Design review of an antibody Fv against a BolA family regulator

The surface covered by this antibody Fv ran across exposed strands of a BolA family transcriptional regulator from Myxococcota, taking in neighbouring loops and helical segments near both ends of the chain. It mixed charged side chains with prolines and small nonpolar residues. Nothing here was measured: structures and outcomes alike were predicted by computation.

Target sequence: MTPDQIAAKVRAALPDAEVALEDLTGTKDHWKIRVVSTAFAGKSLMARHRLINAALADELKGPIHALTMELHAPDEAR

Starting design: VH: QVQLVQSGAEVKKPGASVKVSCKASGYTFTKHYINWVRQAPGQGLEWMGLIVPANGNTNYAQKLQGRVTMTTDTSTSTAYMELRSLRSDDTAVYYCARRSSSTGETYWGQGTLVTVSS VL: DIQMTQSPSSLSASVGDRVTITCKASQNIMTLLGWYQQKPGKAPKRLIYSGSNLLSGVPSRFSGSGSGTEFTLTISNLQPEDFATYYCQQLDSNPRTFGQGTKLEIK

Backbone model:
Amino acid sequence: MTPDQIAAKVRAALPDAEVALEDLTGTKDHWKIRVVSTAFAGKSLMARHRLINAALADELKGPIHALTMELHAPDEAR
Amino acid sequence: QVQLVQSGAEVKKPGASVKVSCKASGYTFTKHYINWVRQAPGQGLEWMGLIVPANGNTNYAQKLQGRVTMTTDTSTSTAYMELRSLRSDDTAVYYCARRSSSTGETYWGQGTLVTVSS
Amino acid sequence: DIQMTQSPSSLSASVGDRVTITCKASQNIMTLLGWYQQKPGKAPKRLIYSGSNLLSGVPSRFSGSGSGTEFTLTISNLQPEDFATYYCQQLDSNPRTFGQGTKLEIK
Repeated sequence: MTPDQIAAKVRAALPDAEVALEDLTGTKDHWKIRVVSTAFAGKSLMARHRLINAALADELKGPIHALTMELHAPDEAR
Repeated sequence: QVQLVQSGAEVKKPGASVKVSCKASGYTFTKHYINWVRQAPGQGLEWMGLIVPANGNTNYAQKLQGRVTMTTDTSTSTAYMELRSLRSDDTAVYYCARRSSSTGETYWGQGTLVTVSS
Repeated sequence: DIQMTQSPSSLSASVGDRVTITCKASQNIMTLLGWYQQKPGKAPKRLIYSGSNLLSGVPSRFSGSGSGTEFTLTISNLQPEDFATYYCQQLDSNPRTFGQGTKLEIK
């Protein structure tokens, strides 16, 4: 699965998202994802993770074996 | 069709304030954030800050901290940028801008020229 | 703040040429970089998002590459309408800094 395919799924669920992916192992199944979206404003870390898990539900059952997440609202510091 | 329509050009004296408006249409205002960017004549683009209309949270460029205030009015889908204690080097075209995640596009206002002259 | 260093600051080229513009970030920004084109008197136009993705309607002679700290914009088969100023912008961290720009002029 390509980074662009993963990012497209996230963008479909989060209309303003800025998305980047890093293949942590080179095997295209262990990813780091960074997402910046207004959908995260006022949400806990757990709630933010649930939004991403829902957007990638099918992919997390198959081609994604591990996913590390950095999830921020646009106004937050890095 | 996404549109950002800004208020008209302004001429100000040093020490005054300016408030530029940016009226948004064609999308759900609270589901996206607004950036403000300025460009001095003959110079590059300078990011000024952003505002999240959903909760009013902002982030400003450090050099403008204390002089800039960004607000929104969600009932009119309008963003505002106020710059206080104007100096001649604040002369610039001021833009509001919004990204689209689905196309990657950035939608820009038409720009507002603010001239600060003594 | 993340500094974005763009090079060259200006260049002259002929129609049909291939040109490359680089943008270096002072720290790792993954692929969170966009490229913009600006013509005099107009708002910037986004060409590329996420380092390498062309927007709809952007000619395929434009390409972006890179990740981490070093990014390139390549324009092949340069056309008269491509003479403009080009900017990169990082979207990793606030402030969302721009490169200083590259003016591409007709030879």

Binder residues carry HC for the heavy chain or LC for the light chain, and unprefixed residues belong to the target. Numbering is sequential along each chain and follows no antibody scheme. The starting design was the first lead, and each variant was built on the current lead and compared with it.

The HC Y33L + HC R99K + HC S100N variant's predicted grip on the target was far looser than before. In the lead, HC Y33 hydrogen-bonded to E18 and rested against T38 and P74, HC R99 formed a salt bridge with E18, and HC S100 grazed P15. The variant had no reliable pose, so disturbed pairing around E18 was only a possible cause.

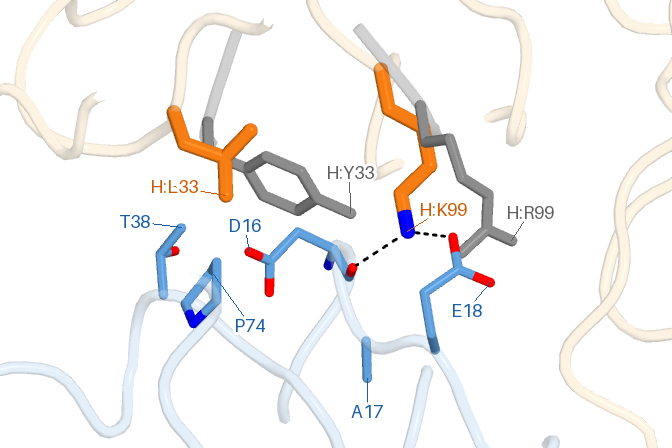
HC Y33L + HC R99K near E18, T38 and P74, with old side chains gray, new ones orange and target residues blue. These views use one predicted model apiece and draw its polar contacts as dashes; the discussion ignores those that don't recur across predictions.

With HC K31Q + HC L50Y + LC Y49Q included, the binder was predicted to fall far short of the current lead. The HC K31 backbone had bonded to T38, HC L50 had covered P74 and D75, and framework residue LC Y49 had leaned on R11. Tyrosine may have crowded the P74 patch, but the new contacts could not be established.

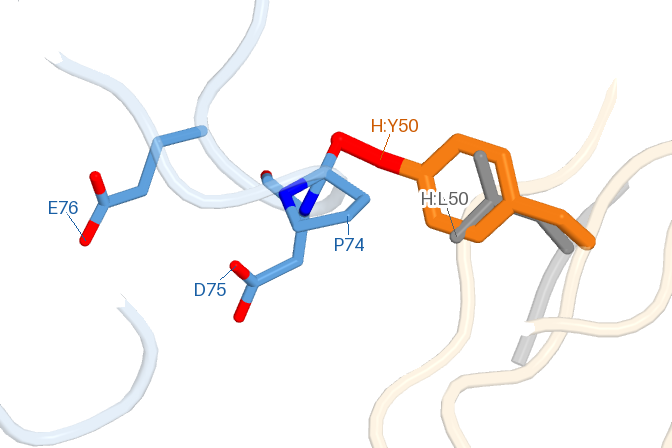
HC L50Y beside target P74, D75 and E76.

With the current lead as the baseline, LC L32P + LC S50I sharply lowered predicted affinity. LC L32 had lain across E18, V19, A20 and R34, while LC S50 had hydrogen-bonded to R11. No dependable complex emerged, though either substitution could plausibly have hurt: proline restricts a loop's backbone, and isoleucine lacks serine's hydroxyl.

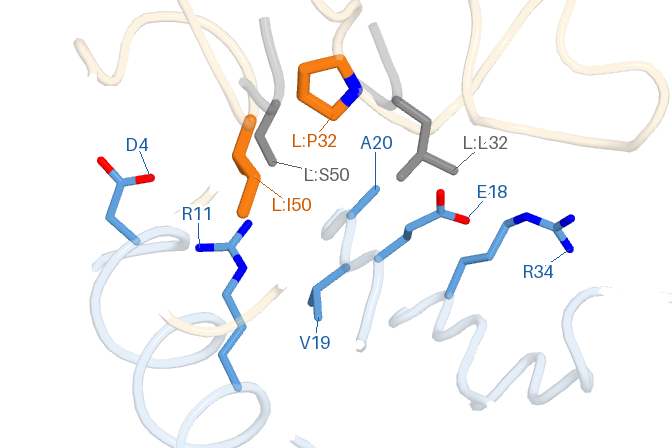
LC L32P + LC S50I overlaid on the lead's pose, near target R11, E18 and R34.

Here HC L50V + HC S101A greatly reduced modelled binding. HC L50 had met P74 and D75, and HC S101 in CDR-H3 had held P15 through packing and hydrogen bonds to its backbone. Valine's shorter reach or the missing hydroxyl might have mattered, but the variant's placement was too uncertain to tell.

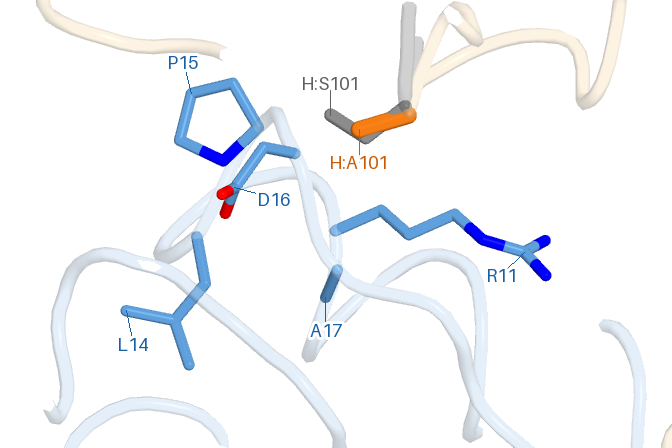
HC S101A beside target R11, P15 and D16.

For HC N55Y + HC N59H + LC L91Q, the computed binding verdict was strongly unfavorable. HC N55 had only skimmed A41 and G42, whereas HC N59 had bonded to the D75 backbone and LC L91 had pressed against E18. Without a trustworthy pose, the contacts could not explain the loss.

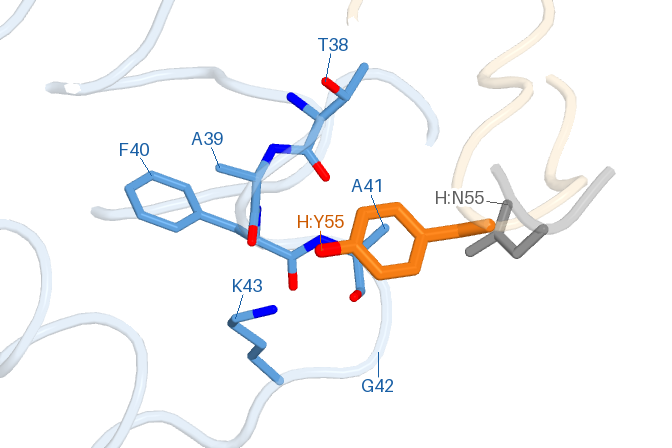
HC N55Y overlaid on the lead's pose, near target A41, G42 and K43.

The pair HC S100Y + LC M30I weakened predicted affinity. HC Y100 brushed P15 as lightly as the serine had. LC I30 kept methionine's contacts with A20 and E22 but lost L21 and R34, suggesting that a short, branched side chain spanned the strands less well. HC V52 also lost T38 and LC L32 lost R34. The starting design remained the lead.

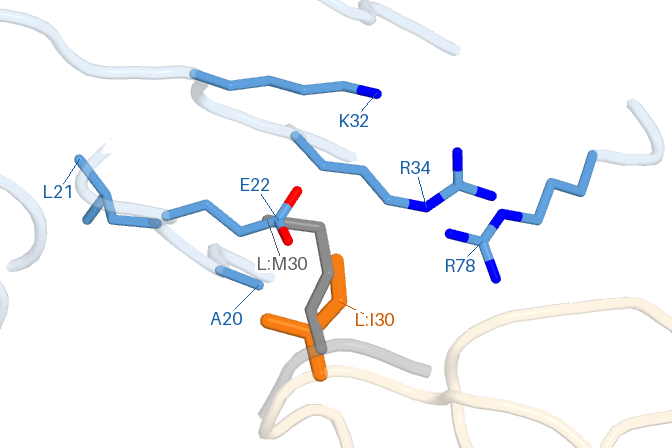
LC M30I against target A20, L21, E22 and R34.

The HC H32Y + HC A54K + HC S101G variant's modelled grip was tighter than before, and it became the current lead. HC Y32 covered P15 and D16 as histidine had. HC G101 kept the backbone-to-backbone bond with P15, and HC S102 gained its own, perhaps because glycine let the loop settle differently. HC K54 replaced an alanine that had no steady contact and sat near the like-charged K43, hardly an obvious benefit. No substitution could be credited alone.

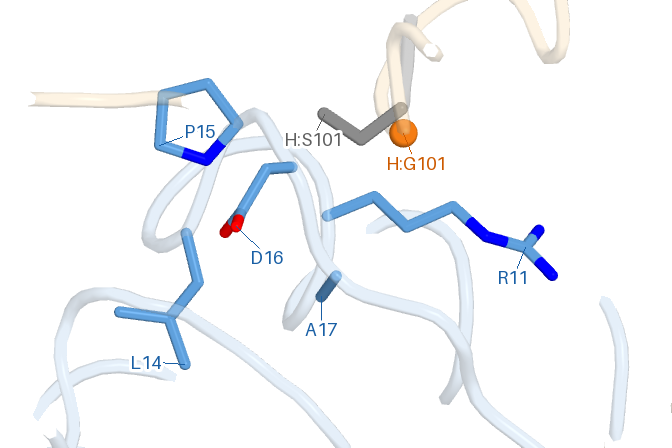
HC S101G beside target P15, D16 and A17.

Carrying HC S102Q + LC L91R, the binder was expected to underperform the current lead by a wide margin. HC S102 had supplied the new backbone bond to P15, and LC L91 by then only grazed E18. Arginine could in principle pair with that glutamate, but the variant could not be placed reliably. The longer side chains may have lacked room.

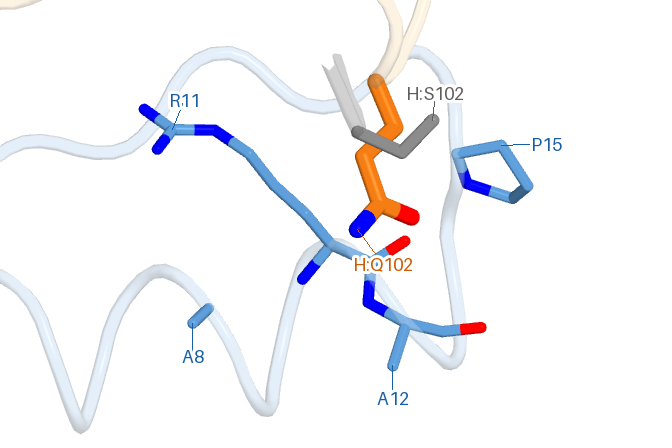
HC S102Q near target R11, A12 and P15.

Relative to the current lead, HC Y32D + LC L32P lowered computed affinity steeply. The replaced residues had covered P15 and D16 on the HC side, and E18, V19, A20 and R34 on the LC side. The pose was unresolved, as in the earlier LC L32P variant, casting suspicion on proline, although aspartate could also have repelled D16.

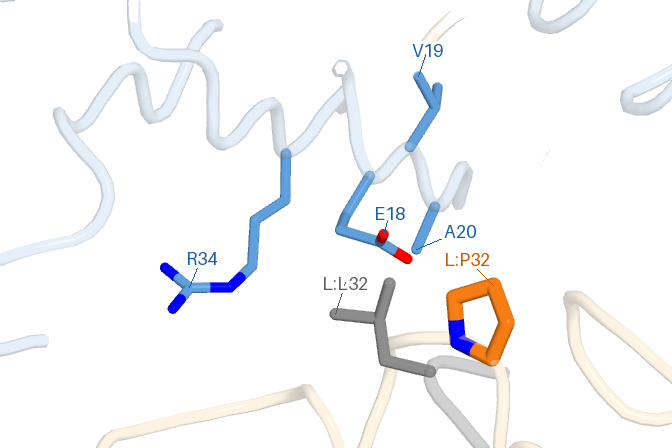
LC L32P overlaid on the lead's pose, near target E18, V19, A20 and R34.

Here HC Y33S + LC D92N raised predicted binding greatly, and both substitutions were carried forward. HC S33 kept tyrosine's contact with P74 but gave up T38. LC D92 had formed salt bridges with R34 and R78, whereas neutral LC N92 hydrogen-bonded to R34 and packed against it, retaining the bond from its own backbone. Nearby, LC N94 traded its bond to the E76 backbone for bonds to the D75 and A77 backbones. A better seating of CDR-L3 may have outweighed the lost charge pairing, though neither substitution was tested alone.

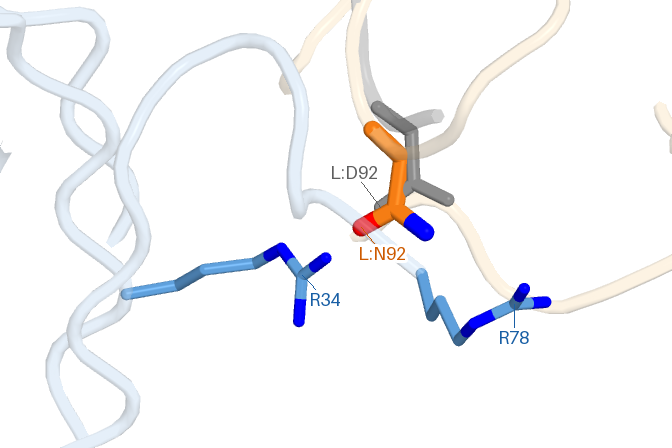
LC D92N with target R34 and R78.

For LC L32I + LC N94H, the predicted effect on binding was heavily unfavorable. LC L32 had rested on the strands around V19 and R34, and LC N94 had bonded to the backbone of P74, D75 and A77. Isoleucine preserved nonpolar character and histidine could still form hydrogen bonds, so shape may have mattered, but no firm pose was available to confirm it.

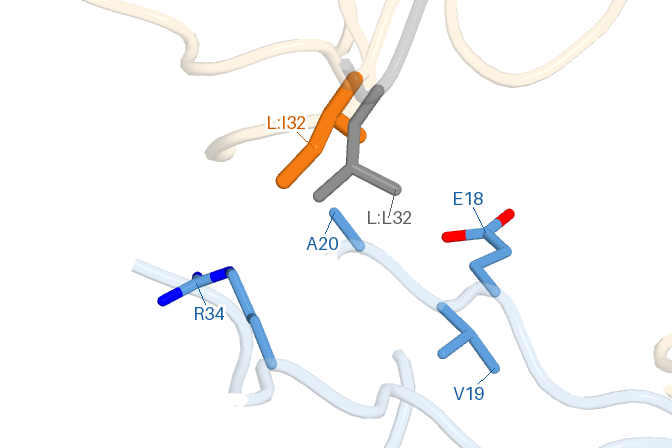
LC L32I overlaid on the lead's pose, near target E18, V19, A20 and R34.

With HC L50Y + LC N94L in place, the binder was predicted to bind far more weakly than the current lead. Both original residues had engaged P74 and D75, and their replacements left the binding geometry uncertain. Leucine's side chain cannot make asparagine's hydrogen bonds, and tyrosine may again have been too bulky.

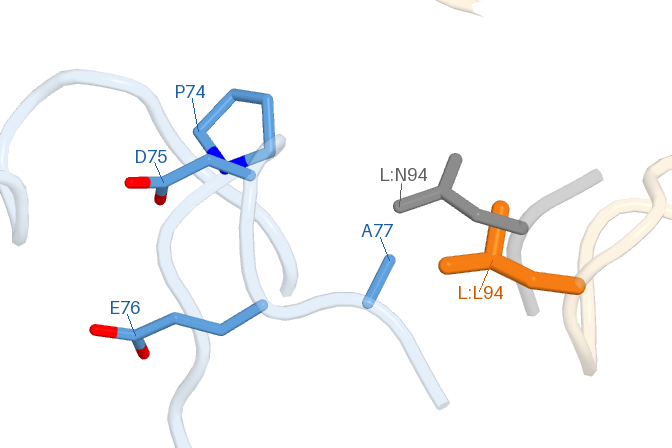
LC N94L beside target P74, D75, E76 and A77.

Against the current lead, HC S102T + LC N94T lowered modelled affinity substantially. HC T102 kept the backbone bond to P15 and added packing there. LC T94 merely skimmed P74 through A77, losing asparagine's hydrogen bonds, and LC N92 no longer packed against R34. This pointed to LC N94T as the likelier cause, with threonine perhaps too short to reach the target backbone.

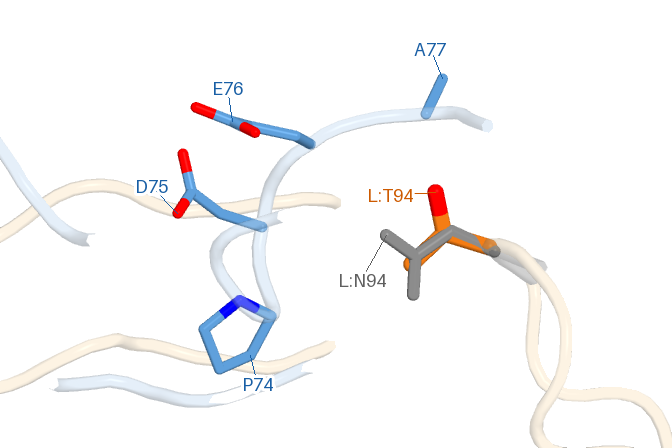
LC N94T alongside target residues P74 through A77.

Here HC K54A + HC G101S + LC N92D, all returns to starting residues, cut predicted binding sharply. HC A54 removed the like-charge approach to K43, while HC S101 kept its P15 bond but lacked the backbone bond that glycine by then made to R11. LC D92 regained its salt bridges with R34 and R78, and the LC N28 backbone bonded to R78. LC N94 switched from D75 and A77 back to E76. Since HC S33 was still present, that switch seemed to follow LC position 92.

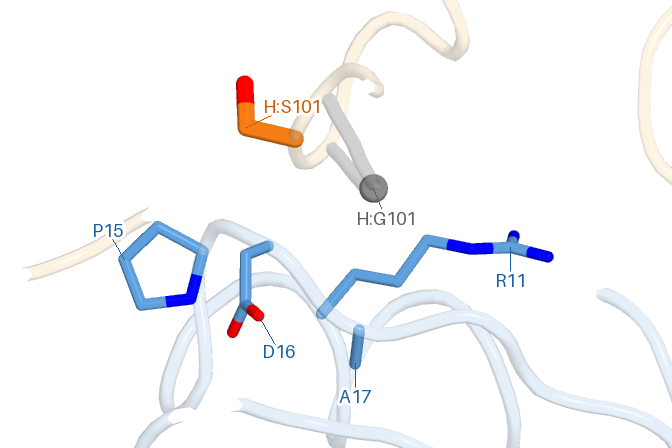
HC G101S near target R11, P15 and D16.

On HC L50V + HC K54Y, the computed binding verdict was decidedly unfavorable, with a large loss and no credible pose. Tyrosine removed the positive charge near K43, while valine shortened the side chain that had covered P74 and D75. Both variants containing HC L50V fared badly, which suggested that leucine's reach mattered.

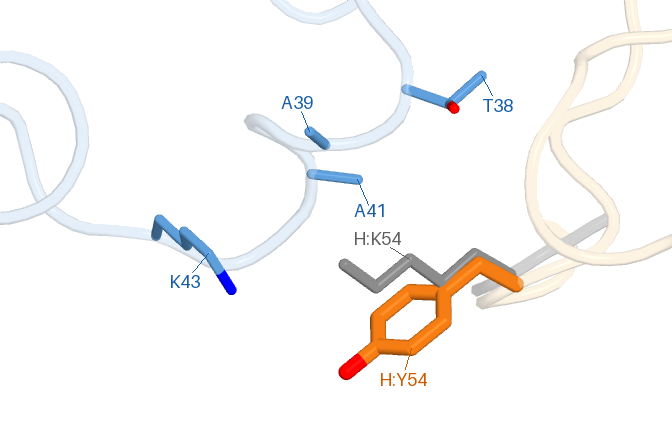
HC K54Y near target T38, A41 and K43.

The combination HC Y32H + HC N57D weakened expected affinity. HC H32 retained D16 but lost tyrosine's contact with P15. HC D57 still lay against D75, but asparagine's hydrogen bond gave way to a close approach between negative charges. Reduced packing and repulsion were both plausible contributors.

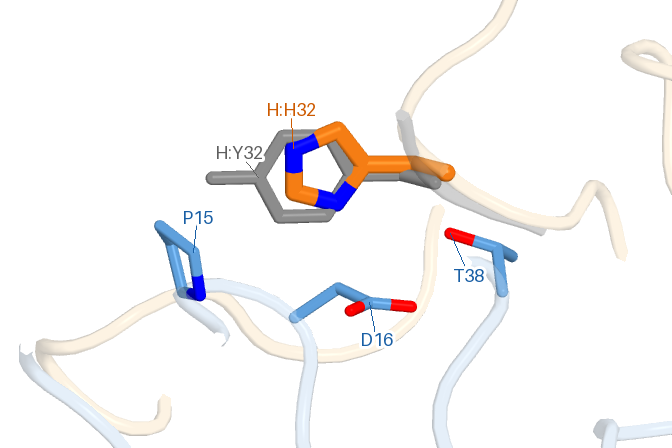
HC Y32H beside target P15, D16 and T38.

The HC S33T + HC L50D + LC N53R variant's predicted hold on the target was much looser than the current lead's. HC S33 had touched P74, HC L50 had covered P74 and D75, and LC N53 had scarcely reached D4. The new arrangement was uncertain, but aspartate seemed poorly suited to a site beside proline and another aspartate.

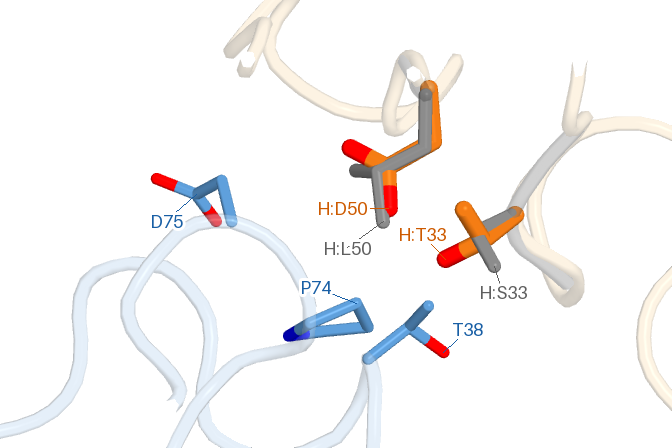
HC S33T + HC L50D overlaid on the lead's pose, near target T38, P74 and D75.

With HC N59R + HC S100M + LC M30R included, the binder was expected to trail far behind the current lead. HC N59 had bonded to the D75 backbone, HC S100 had grazed P15, and LC M30 had spanned A20, L21, E22 and R34. Both arginines had acidic residues nearby, but their bulk, or repulsion between LC R30 and target R34, may have dominated. No reliable pose settled the question.

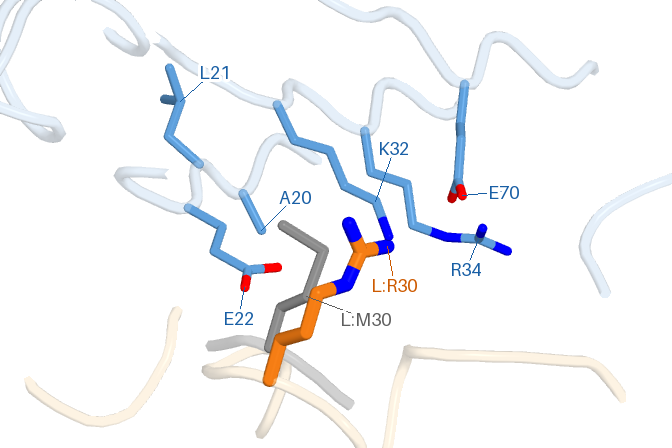
LC M30R overlaid on the lead's pose, near target E22, K32 and R34.

The best design overall carried HC H32Y + HC Y33S + HC A54K + HC S101G + LC D92N. It was predicted to bind far better than the starting design, and its interface was modelled with confidence.

Final design: VH: QVQLVQSGAEVKKPGASVKVSCKASGYTFTKYSINWVRQAPGQGLEWMGLIVPKNGNTNYAQKLQGRVTMTTDTSTSTAYMELRSLRSDDTAVYYCARRSGSTGETYWGQGTLVTVSS VL: DIQMTQSPSSLSASVGDRVTITCKASQNIMTLLGWYQQKPGKAPKRLIYSGSNLLSGVPSRFSGSGSGTEFTLTISNLQPEDFATYYCQQLNSNPRTFGQGTKLEIK

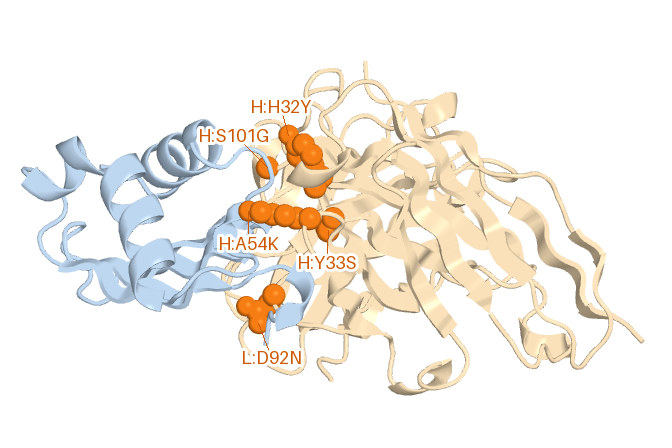
The whole final complex, with the target pale blue, the binder pale orange and side chains that differ from the start as orange spheres.

The predictions favored a binder that met the target's exposed backbone with neutral hydrogen-bonding groups. Along P74 to A77, that meant asparagine at LC 94 and HC 59, supported by HC N57 at D75 and nonpolar packing from HC L50 and HC V52. At P15, it meant backbone bonds from HC G101 and HC S102, with aromatic HC Y32 alongside. The strands were best served by nonpolar LC M30 and LC L32, with positive HC R99 paired to E18, while LC Y49 and LC S50 held R11. The largest predicted gain combined small HC S33 at P74 with neutral LC N92 at R34.

The predictions disfavored variants that placed acidic residues beside D16 or D75, put proline at LC 32, or replaced HC L50, LC M30 or LC N94. Restoring salt bridges did not ensure better modelled binding. Because every variant combined substitutions, these single-position preferences remained inferences, best supported where several variants agreed, as with leucine at HC 50 and LC 32 and asparagine at LC 94.